A protein surface made of exposed strand edges, hydrophobic side chains and scattered charges poses a mixed chemical problem: a binder must cover the greasy parts while supplying partners for the polar groups it shields from water. The surface here belonged to an ImmA/IrrE family metallo-endopeptidase from Kocuria, possibly just one domain of it, and the binder was a nanobody. All structures and binding effects described below were computed, and none was measured.

Target sequence: MFGPWAITHERGIEVIRLPLRHLSGYTDGRRIWLDQHLTATEARCTLTHELIHLARGHDQHQPPAVEDRVRADTARLLVPWAAITAQAGSQLNTWHLA

Starting nanobody: QVQLQESGGGLVQPGGSLRLSCAASGDISGIAYVGWYRQAPGHQRELVAVKLSDRHTEYTESVKGRFTISRDNARKMVYLQMNSLKPEDTAVYYCNAGRPIAGSEYGGNIQYWGQGTQVTVSS

Predicted complex (target, then binder):
């Protein structure tokens, strides 16, 4: 399972929580700022999004197509294969059909 | 340790301008944001402006276009230029800064606050 908080600790990436009015998260290419009112789930998602930007060297606004790609990659990292497999198997055993 | 001290408040007529200053002392090398809050009598303290980087600043809607936050790291100063002041801007204004806590699970920070400076907008 992808652990964005573990990555920040391993890589020494500073993450700051504070009130933000217009964004859930922001990065300048070195640090990540997150809105302090995000739930744990929202923060995990937003942090992952900002980490992808940081890993790709984005330090300013990106075009919509790039943002769409980052959002898609964020979703791929956060939806674990084990949860997808377990969900398929939990629908009254019909999901175990080969 | 960081200490913050505001100055520049006072009495001003509607439509006037003031520039608030915030002097920082101590080790500011790790400060990750600076900001201004205000508190009017009978109201909760509210965010006025915050500056995260050279390119990212946020303002509460009621001051947008009238107030400008700026930071001078060489002089260890934070400023709030307040133009087109209105009676509803009357409040105590507080300088604020935050430093990240290393290893925090949720990105916690240590906040520093000044003691406040009064701004009164009155005819």
């Amino acid at each position: 399972m992808f652990g964005p908080w573990a990555i920040t600790h391993e890589r020494g990436i500073e993450v700051i929580r504070l009130p933000l009015r217009h964004l859930s998260g922001y990065t300048d290419g070195r640090r990540i700022w997150l809105d302090q009112h995000l739930t744990a789930t929202e923060a995990r998602c937003t942090l992952t999004h900002e980490l992808i930007h940081l890993a790709r060297g984005h330090d300013q606004h990106q075009p919509p197509a790039v943002e769409d790609r980052v959002r898609a990659d964020t979703a791929r990292l956060l939806v674990p294969w084990a949860a997808i497999t377990a969900q398929a198997g939990s629908q009254l055993n019909t999901w175990h059909l080969a | 340790q960081v200490q913050l001290q505001e100055s520049g408040g006072g009495l001003v007529q509607p439509g006037g301008s003031l520039r608030l200053s915030c002097a920082a002392s101590g080790d500011i090398s790790g400060i990750a944001y600076v900001g201004w809050y205000r508190q009017a009598p009978g109201h909760q303290r509210e965010l006025v402006a915050v500056k995260l980087s050279d390119r990212h600043t946020e303002y509460t809607e009621s001051v947008k276009g009238r107030f400008t936050i700026s930071r001078d790291n060489a002089r260890k100063m934070v400023y709030l230029q307040m133009n087109s002041l209105k009676p509803e801007d009357t409040a105590v204004y507080y300088c604020n800064a935050g430093r990240p806590i290393a290893g925090s699970e949720y990105g916690g920070n240590i906040q520093y606050w000044g003691q406040g400076t009064q701004v009164t907008v009155s005819s």

Residues are numbered sequentially along each chain, without antibody-specific numbering. Every replacement was in the nanobody, and each mutant was built on and compared with the current lead, initially the starting design.

The first mutant changed isoleucine 31 to tyrosine and tyrosine 106 to alanine, and it ranked worse. In CDR1, Ile31 had bonded to the target's Arg31 through its backbone, while in CDR3, Tyr106 had rested against the target's Trp5. Alanine cannot reproduce that aromatic contact, a plausible cost, but no reliable pose emerged to show which replacement mattered.

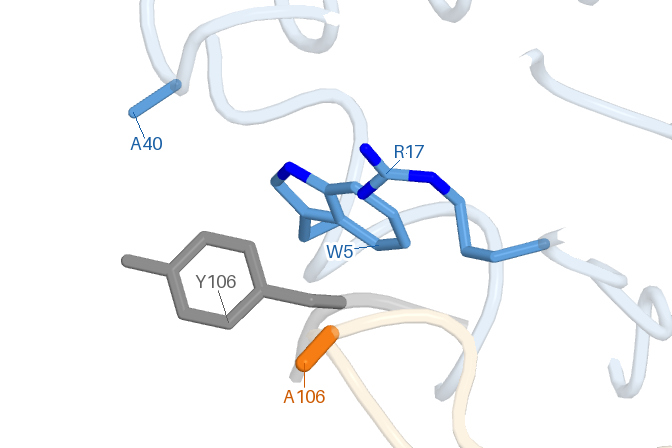
Tyrosine 106 to alanine near target Trp5 and Arg17, with the old side chain gray, the new one orange and target residues blue. Each close-up shows one of several predicted models, with close polar atoms joined by dashes; the text follows the consensus of the predictions, so the two can differ.

Changing leucine 52 to asparagine and serine 104 to alanine was predicted to diminish binding sharply. Leu52 of CDR2 had nestled among the target's Leu18, Leu20, Tyr26 and Trp33, a hydrophobic setting likely to suit a polar amide poorly. Ser104 had bonded to target His9 through its backbone, which alanine could in principle also do. The mutant's placement was uncertain.

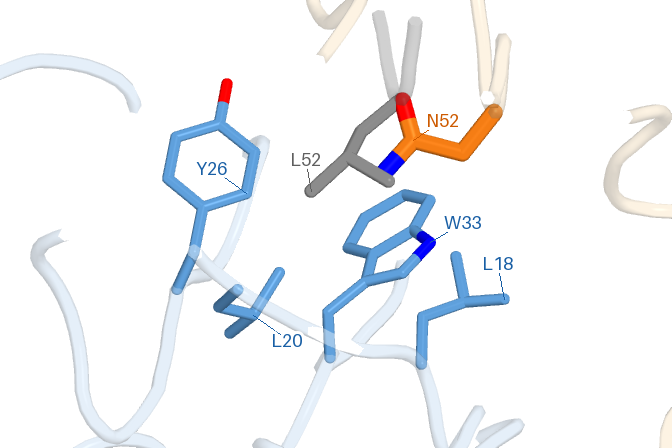
Leucine 52 to asparagine among target Leu18, Leu20, Tyr26 and Trp33.

Tyrosine 33 to valine, paired with serine 104 to valine, ranked worse and gave no dependable pose. The CDR1 ring of Tyr33 had covered the target's Ile16 and Leu18. Valine is hydrophobic but may be too short to span them, and its branching at position 104 could also have disturbed the backbone facing His9.

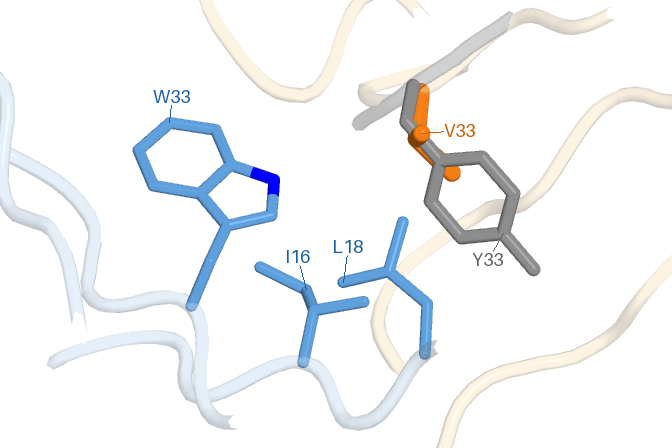
Tyrosine 33 to valine near target Ile16 and Leu18, laid onto the lead's pose.

A far worse ranking followed leucine 52 to phenylalanine with asparagine 109 to isoleucine. Phenylalanine kept position 52 hydrophobic, but its ring may have crowded the hollow leucine occupied. In CDR3, isoleucine removed the amide with which Asn109 had bonded to the backbone of target Arg17 while touching Ile16. Without a trustworthy pose, both explanations remained possible.

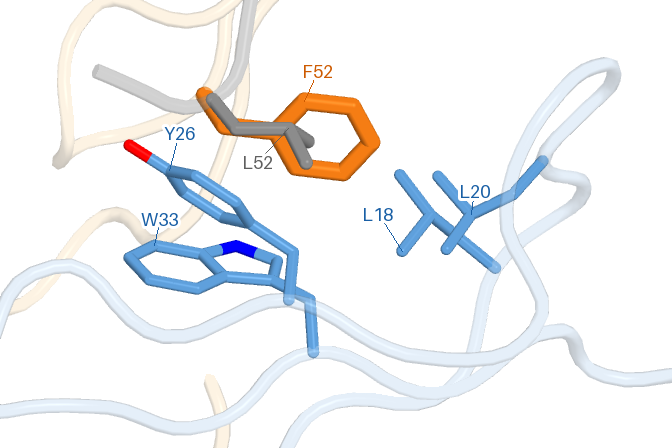
Leucine 52 to phenylalanine among target Leu18, Leu20, Tyr26 and Trp33, laid onto the lead's pose.

Glycine 103 to valine and tyrosine 106 to glycine together were predicted to diminish binding. Gly103 had no consistent target contact, though valine would restrict the loop's shape. The ring that met the target's Trp5 was again removed, suggesting that it was useful, but this mutant could not be placed reliably either.

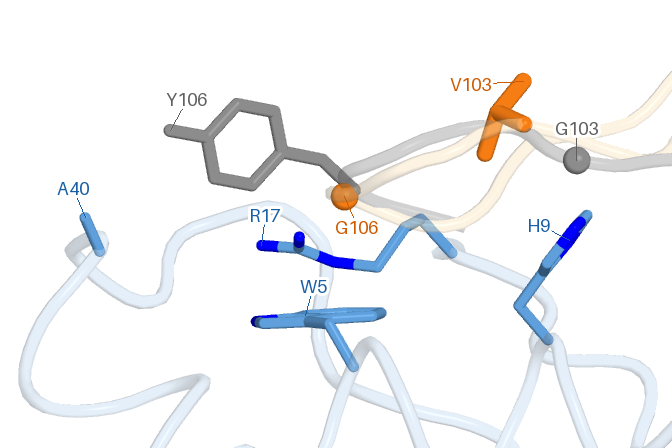
Tyrosine 106 to glycine and glycine 103 to valine near target Trp5, His9 and Arg17.

The mutant combining histidine 56 to phenylalanine with proline 100 to histidine ranked better. In CDR2, Phe56 lay against the target's Leu23 and Tyr26, as histidine had. In CDR3, His100 kept proline's contact with target Glu14 but lost Ile16. Nearby, Gly108 gained backbone-to-backbone hydrogen bonds with target Val15 and Arg17, while some packing by the binder's Ala32, Ser53 and Glu58 disappeared. Removing proline may have let CDR3 settle along the target's strand. Both replacements entered the current lead.

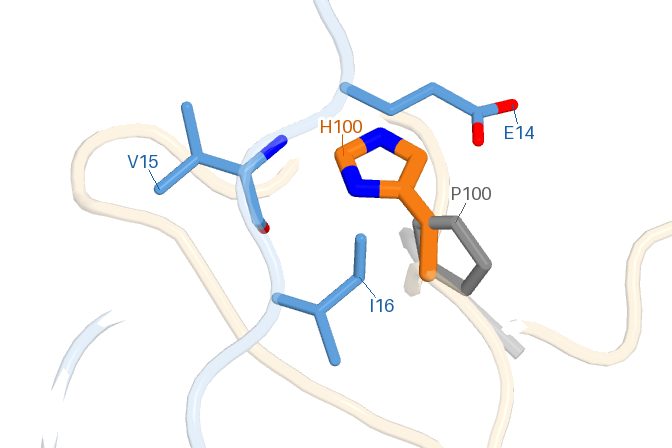
Proline 100 to histidine beside target Glu14, Val15 and Ile16.

Glutamate 105 to proline with asparagine 109 to arginine was predicted to boost binding. Glu105 had made a backbone hydrogen bond to target His9, whereas proline only grazed His9 and Trp5. Arg109 kept asparagine's bond to the Arg17 backbone, lay across target Ile16 and Leu18, and reached Gln36 with a hydrogen bond. A long aliphatic stem with a polar tip seems well matched to that surface, although proline may have helped by stiffening the loop. Backbone bonding to the target strand shifted from Tyr106 and Gly108 to Gly107, and Ala32 regained contact with target Arg31. Both replacements were carried forward.

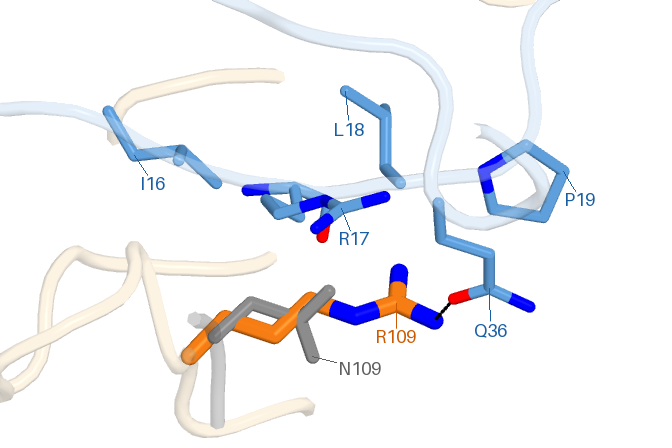
Asparagine 109 to arginine near target Ile16, Arg17, Leu18 and Gln36.

With alanine 32 to phenylalanine and glycine 107 to leucine, the design ranked far worse and had no credible pose. Ala32 had fitted against target Ile16 and Arg31, with its backbone bonded to Trp33, and Gly107 had paired with the Arg17 backbone. Such close approaches probably left little room for bulky side chains.

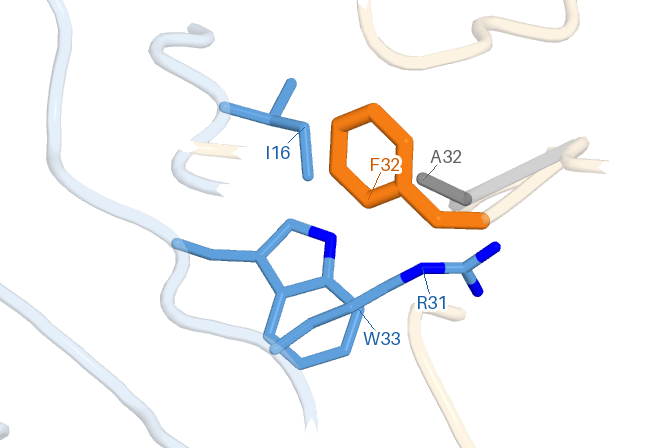
Alanine 32 to phenylalanine near target Ile16, Arg31 and Trp33, laid onto the lead's pose.

Glutamate 58 to aspartate plus glycine 103 to aspartate left the ranking essentially unchanged. Glu58 of CDR2 had touched the target's Arg21 and His22 and bonded to their backbone. The shorter aspartate gave up Arg21 but still touched and bonded to His22, which apparently sufficed. Asp103, like glycine, found no steady partner. The current lead stayed.

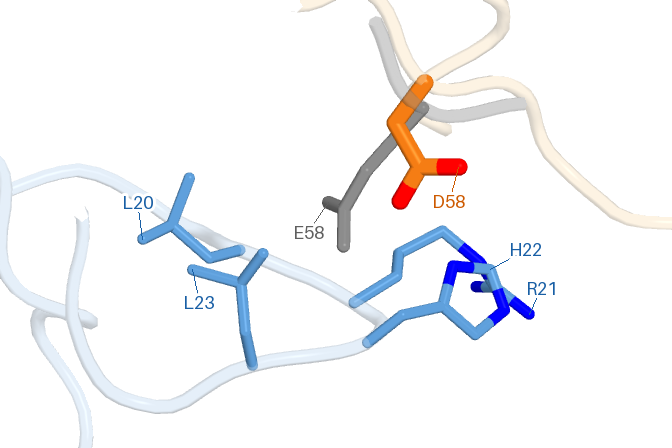
Glutamate 58 to aspartate beside target Arg21 and His22.

Next came phenylalanine 56 to histidine with tyrosine 106 to phenylalanine, which was predicted to diminish binding greatly. No reliable pose was found. Histidine had already occupied the spot beside target Leu23 and Tyr26 in the starting design, so suspicion fell on losing the Tyr106 hydroxyl. Yet that residue's contact had been packing against Trp5, which does not explain so large a drop.

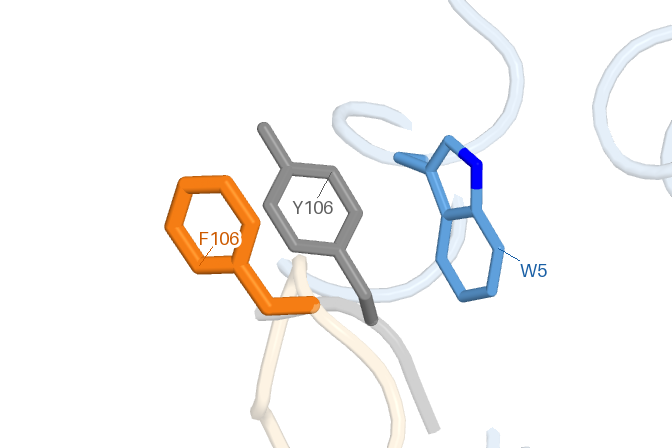
Tyrosine 106 to phenylalanine beside target Trp5, laid onto the lead's pose.

Serine 53 to glutamine and proline 105 to glutamine ranked far worse, leaving the binder's position unresolved. Ser53 of CDR2 had touched and hydrogen-bonded to target Tyr26, and glutamine may have been too long for that short-range bond. Pro105 had only skimmed the target, so any cost there probably involved loop shape.

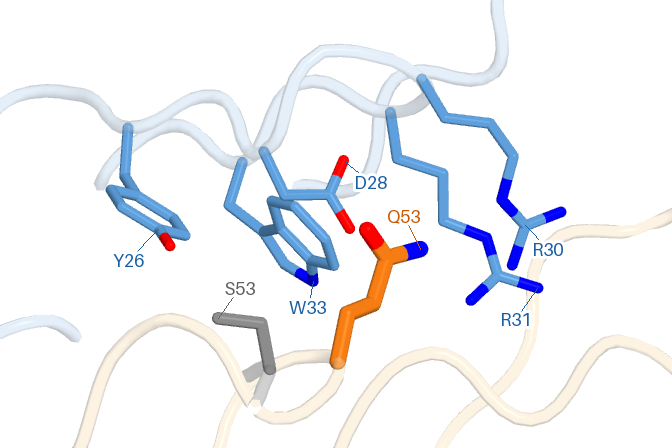
Serine 53 to glutamine near target Tyr26, Asp28 and Trp33, laid onto the lead's pose.

When glutamate 58 to aspartate was combined with proline 105 to glycine, the mutant ranked far worse and yielded no convincing pose. Aspartate had been tolerated beside target His22 in another pairing, making glycine the likelier cause. Exchanging the most constrained residue for the most flexible may have loosened CDR3.

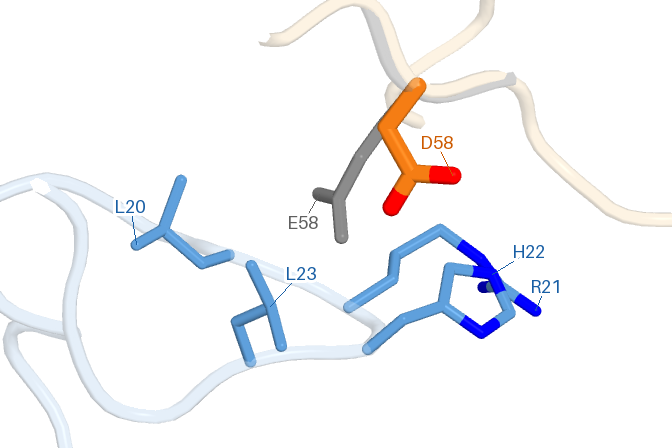
Glutamate 58 to aspartate near target Arg21 and His22, laid onto the lead's pose.

Leucine 52 to isoleucine, together with glutamate 58 to glycine, was predicted to diminish binding severely. Isoleucine branches closer to the backbone and might fit the target's hydrophobic cluster less well, while glycine removed the carboxylate that had bonded to the Arg21 and His22 backbone. The pose was too uncertain to separate these effects.

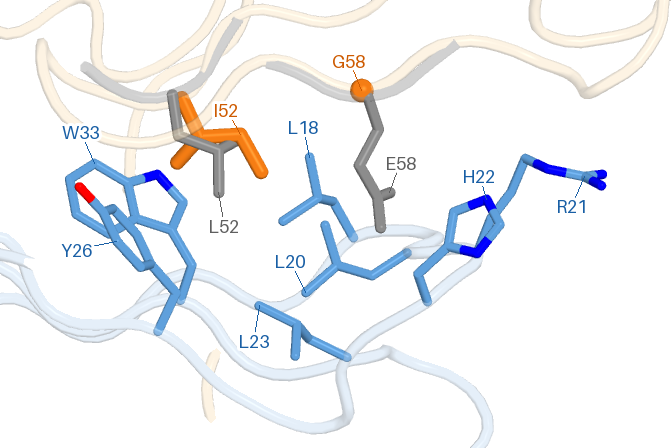
Leucine 52 to isoleucine and glutamate 58 to glycine near target Leu18, Leu20, Arg21, His22 and Tyr26, laid onto the lead's pose.

The pairing of phenylalanine 56 to alanine and serine 104 to threonine ranked far worse, without a dependable pose. Alanine presumably left target Leu23 and Tyr26 uncovered, where either ring had reached them. Threonine added a branch beside the backbone that had bonded to His9, another possible cost.

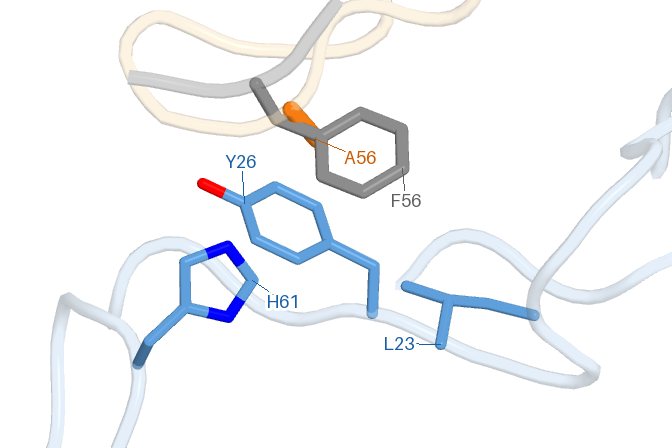
Phenylalanine 56 to alanine near target Leu23 and Tyr26, laid onto the lead's pose.

For alanine 32 to leucine with arginine 55 to phenylalanine, the prediction was greatly diminished binding. Leucine may have overfilled the space by target Ile16 and Arg31. In CDR2, Arg55 had formed a salt bridge with target Asp59, bonded to its backbone and touched Gln60, and phenylalanine could supply neither polar interaction. The mutant was not placed with confidence.

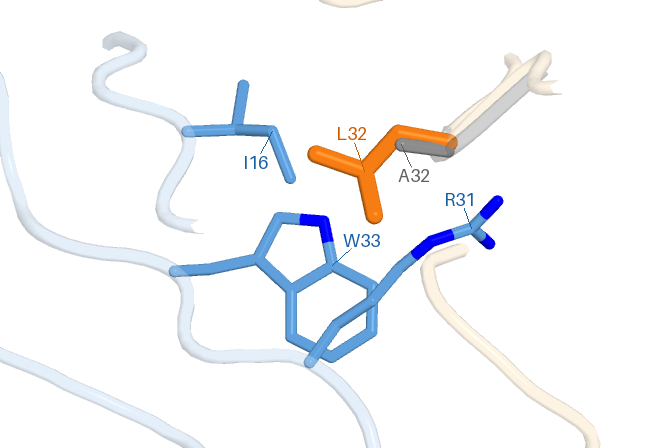
Alanine 32 to leucine near target Ile16, Arg31 and Trp33, laid onto the lead's pose.

Leucine 52 to threonine and arginine 55 to glycine produced a far worse ranking and no reliable pose. Threonine offered less hydrophobic surface to the cluster around target Trp33, and glycine could not reach Asp59 or Gln60. Polar, aromatic and branched substitutes for Leu52 had all fared badly, suggesting a need for leucine's shape, though none was tested alone.

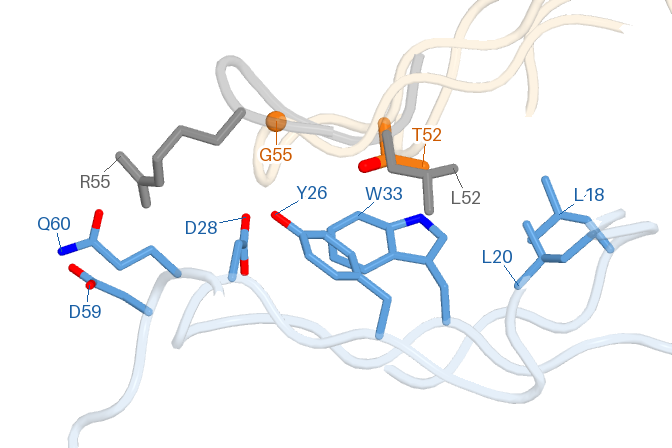
Leucine 52 to threonine and arginine 55 to glycine near target Leu18, Trp33, Asp59 and Gln60, laid onto the lead's pose.

A mutant bearing alanine 32 to serine and tyrosine 59 to glutamate ranked worse. Ser32 kept the contacts with target Ile16 and Trp33 and added a hydrogen bond to Glu14, but lost the packing against Arg31. Tyr59 of CDR2 had brushed target Arg21 and His22, and glutamate brushed only His22. The added bond apparently did not repay the lost packing.

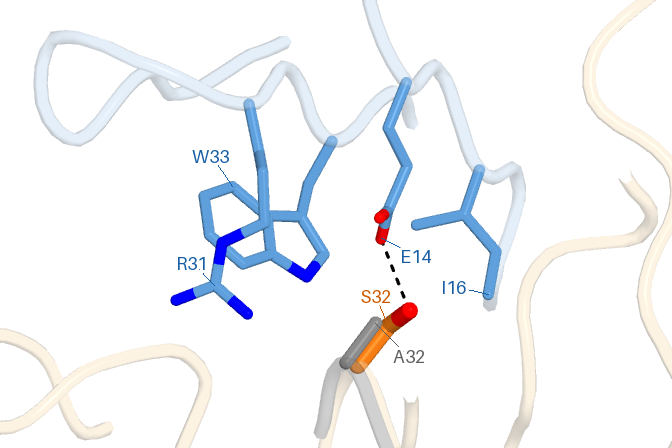
Alanine 32 to serine among target Glu14, Ile16, Arg31 and Trp33.

Phenylalanine 56 to histidine, this time with isoleucine 101 to aspartate, was predicted to boost binding. His56 met the same target residues, Leu23 and Tyr26. Neither residue at CDR3 position 101 held a steady target contact, and the salt bridge from Arg55 to target Asp59 was lost, so the contacts did not explain the gain. The mutant became the current lead, and its tolerance of His56 strengthened the earlier suspicion about Phe106.

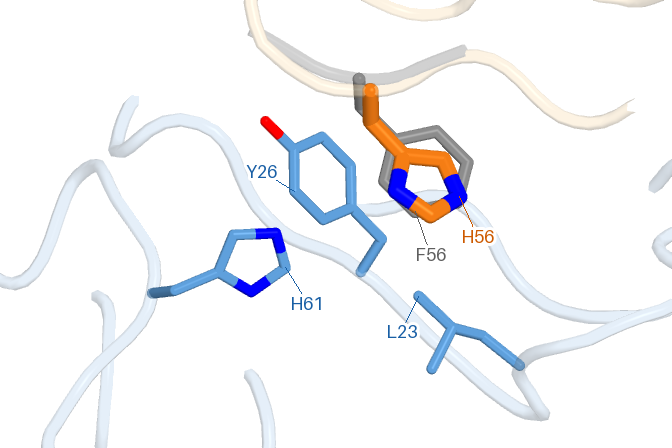
Phenylalanine 56 to histidine beside target Leu23 and Tyr26.

Tyrosine 33 to phenylalanine with proline 105 to tyrosine ranked far worse. The binder adopted a different pose, with Phe33 against target Leu23 and Tyr26 instead of Ile16 and Leu18. Pro105 had made a backbone bond to His9 in the current lead, whereas Tyr105 merely grazed target Cys45. Either replacement could have unsettled the original arrangement.

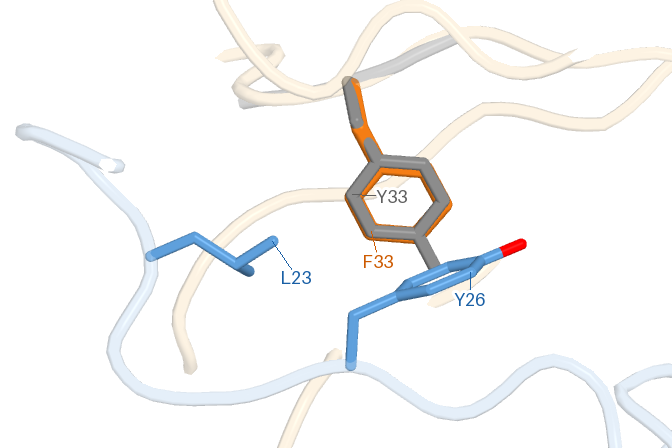
Tyrosine 33 to phenylalanine near target Leu23 and Tyr26, with the earlier binder laid onto the mutant's pose.

The best design overall was therefore the mutant that introduced Asp101. It differed from the start by proline 100 to histidine, isoleucine 101 to aspartate, glutamate 105 to proline and asparagine 109 to arginine, with position 56 back at histidine. It ranked far better than the start, although its modelled interface was only moderately confident.

Final nanobody: QVQLQESGGGLVQPGGSLRLSCAASGDISGIAYVGWYRQAPGHQRELVAVKLSDRHTEYTESVKGRFTISRDNARKMVYLQMNSLKPEDTAVYYCNAGRHDAGSPYGGRIQYWGQGTQVTVSS

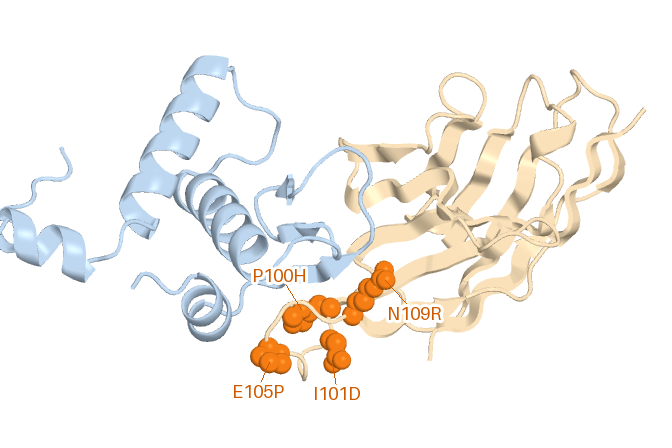
The final complex, with the target pale blue, the nanobody pale orange and side chains that differ from the start as orange spheres.

For this target, the predictions favored well-fitted hydrophobic contacts bordered by hydrogen bonds, many to the backbone. They favored Leu52 in the cluster of target Leu18, Leu20, Tyr26 and Trp33, Tyr33 over Ile16 and Leu18, and a small alanine at 32. In CDR2 they also supported a short Ser53 beside Tyr26, Arg55 reaching the Asp59 backbone, a ring at 56 against Leu23 and Tyr26, and an acidic residue at 58 near His22. In CDR3 they favored His100 by target Glu14, Val15 and Ile16, Pro105 near His9, Tyr106 on Trp5, Gly107 against the Arg17 backbone, and Arg109 stretching toward Gln36. They argued against bulk at 32, 53 or 107, removing the rings at 33, 56 or 106, exchanging Pro105 for glycine, glutamine or tyrosine, and even conservative changes to Leu52 or Tyr106. Because replacements always came in pairs, each single-position preference remained an inference.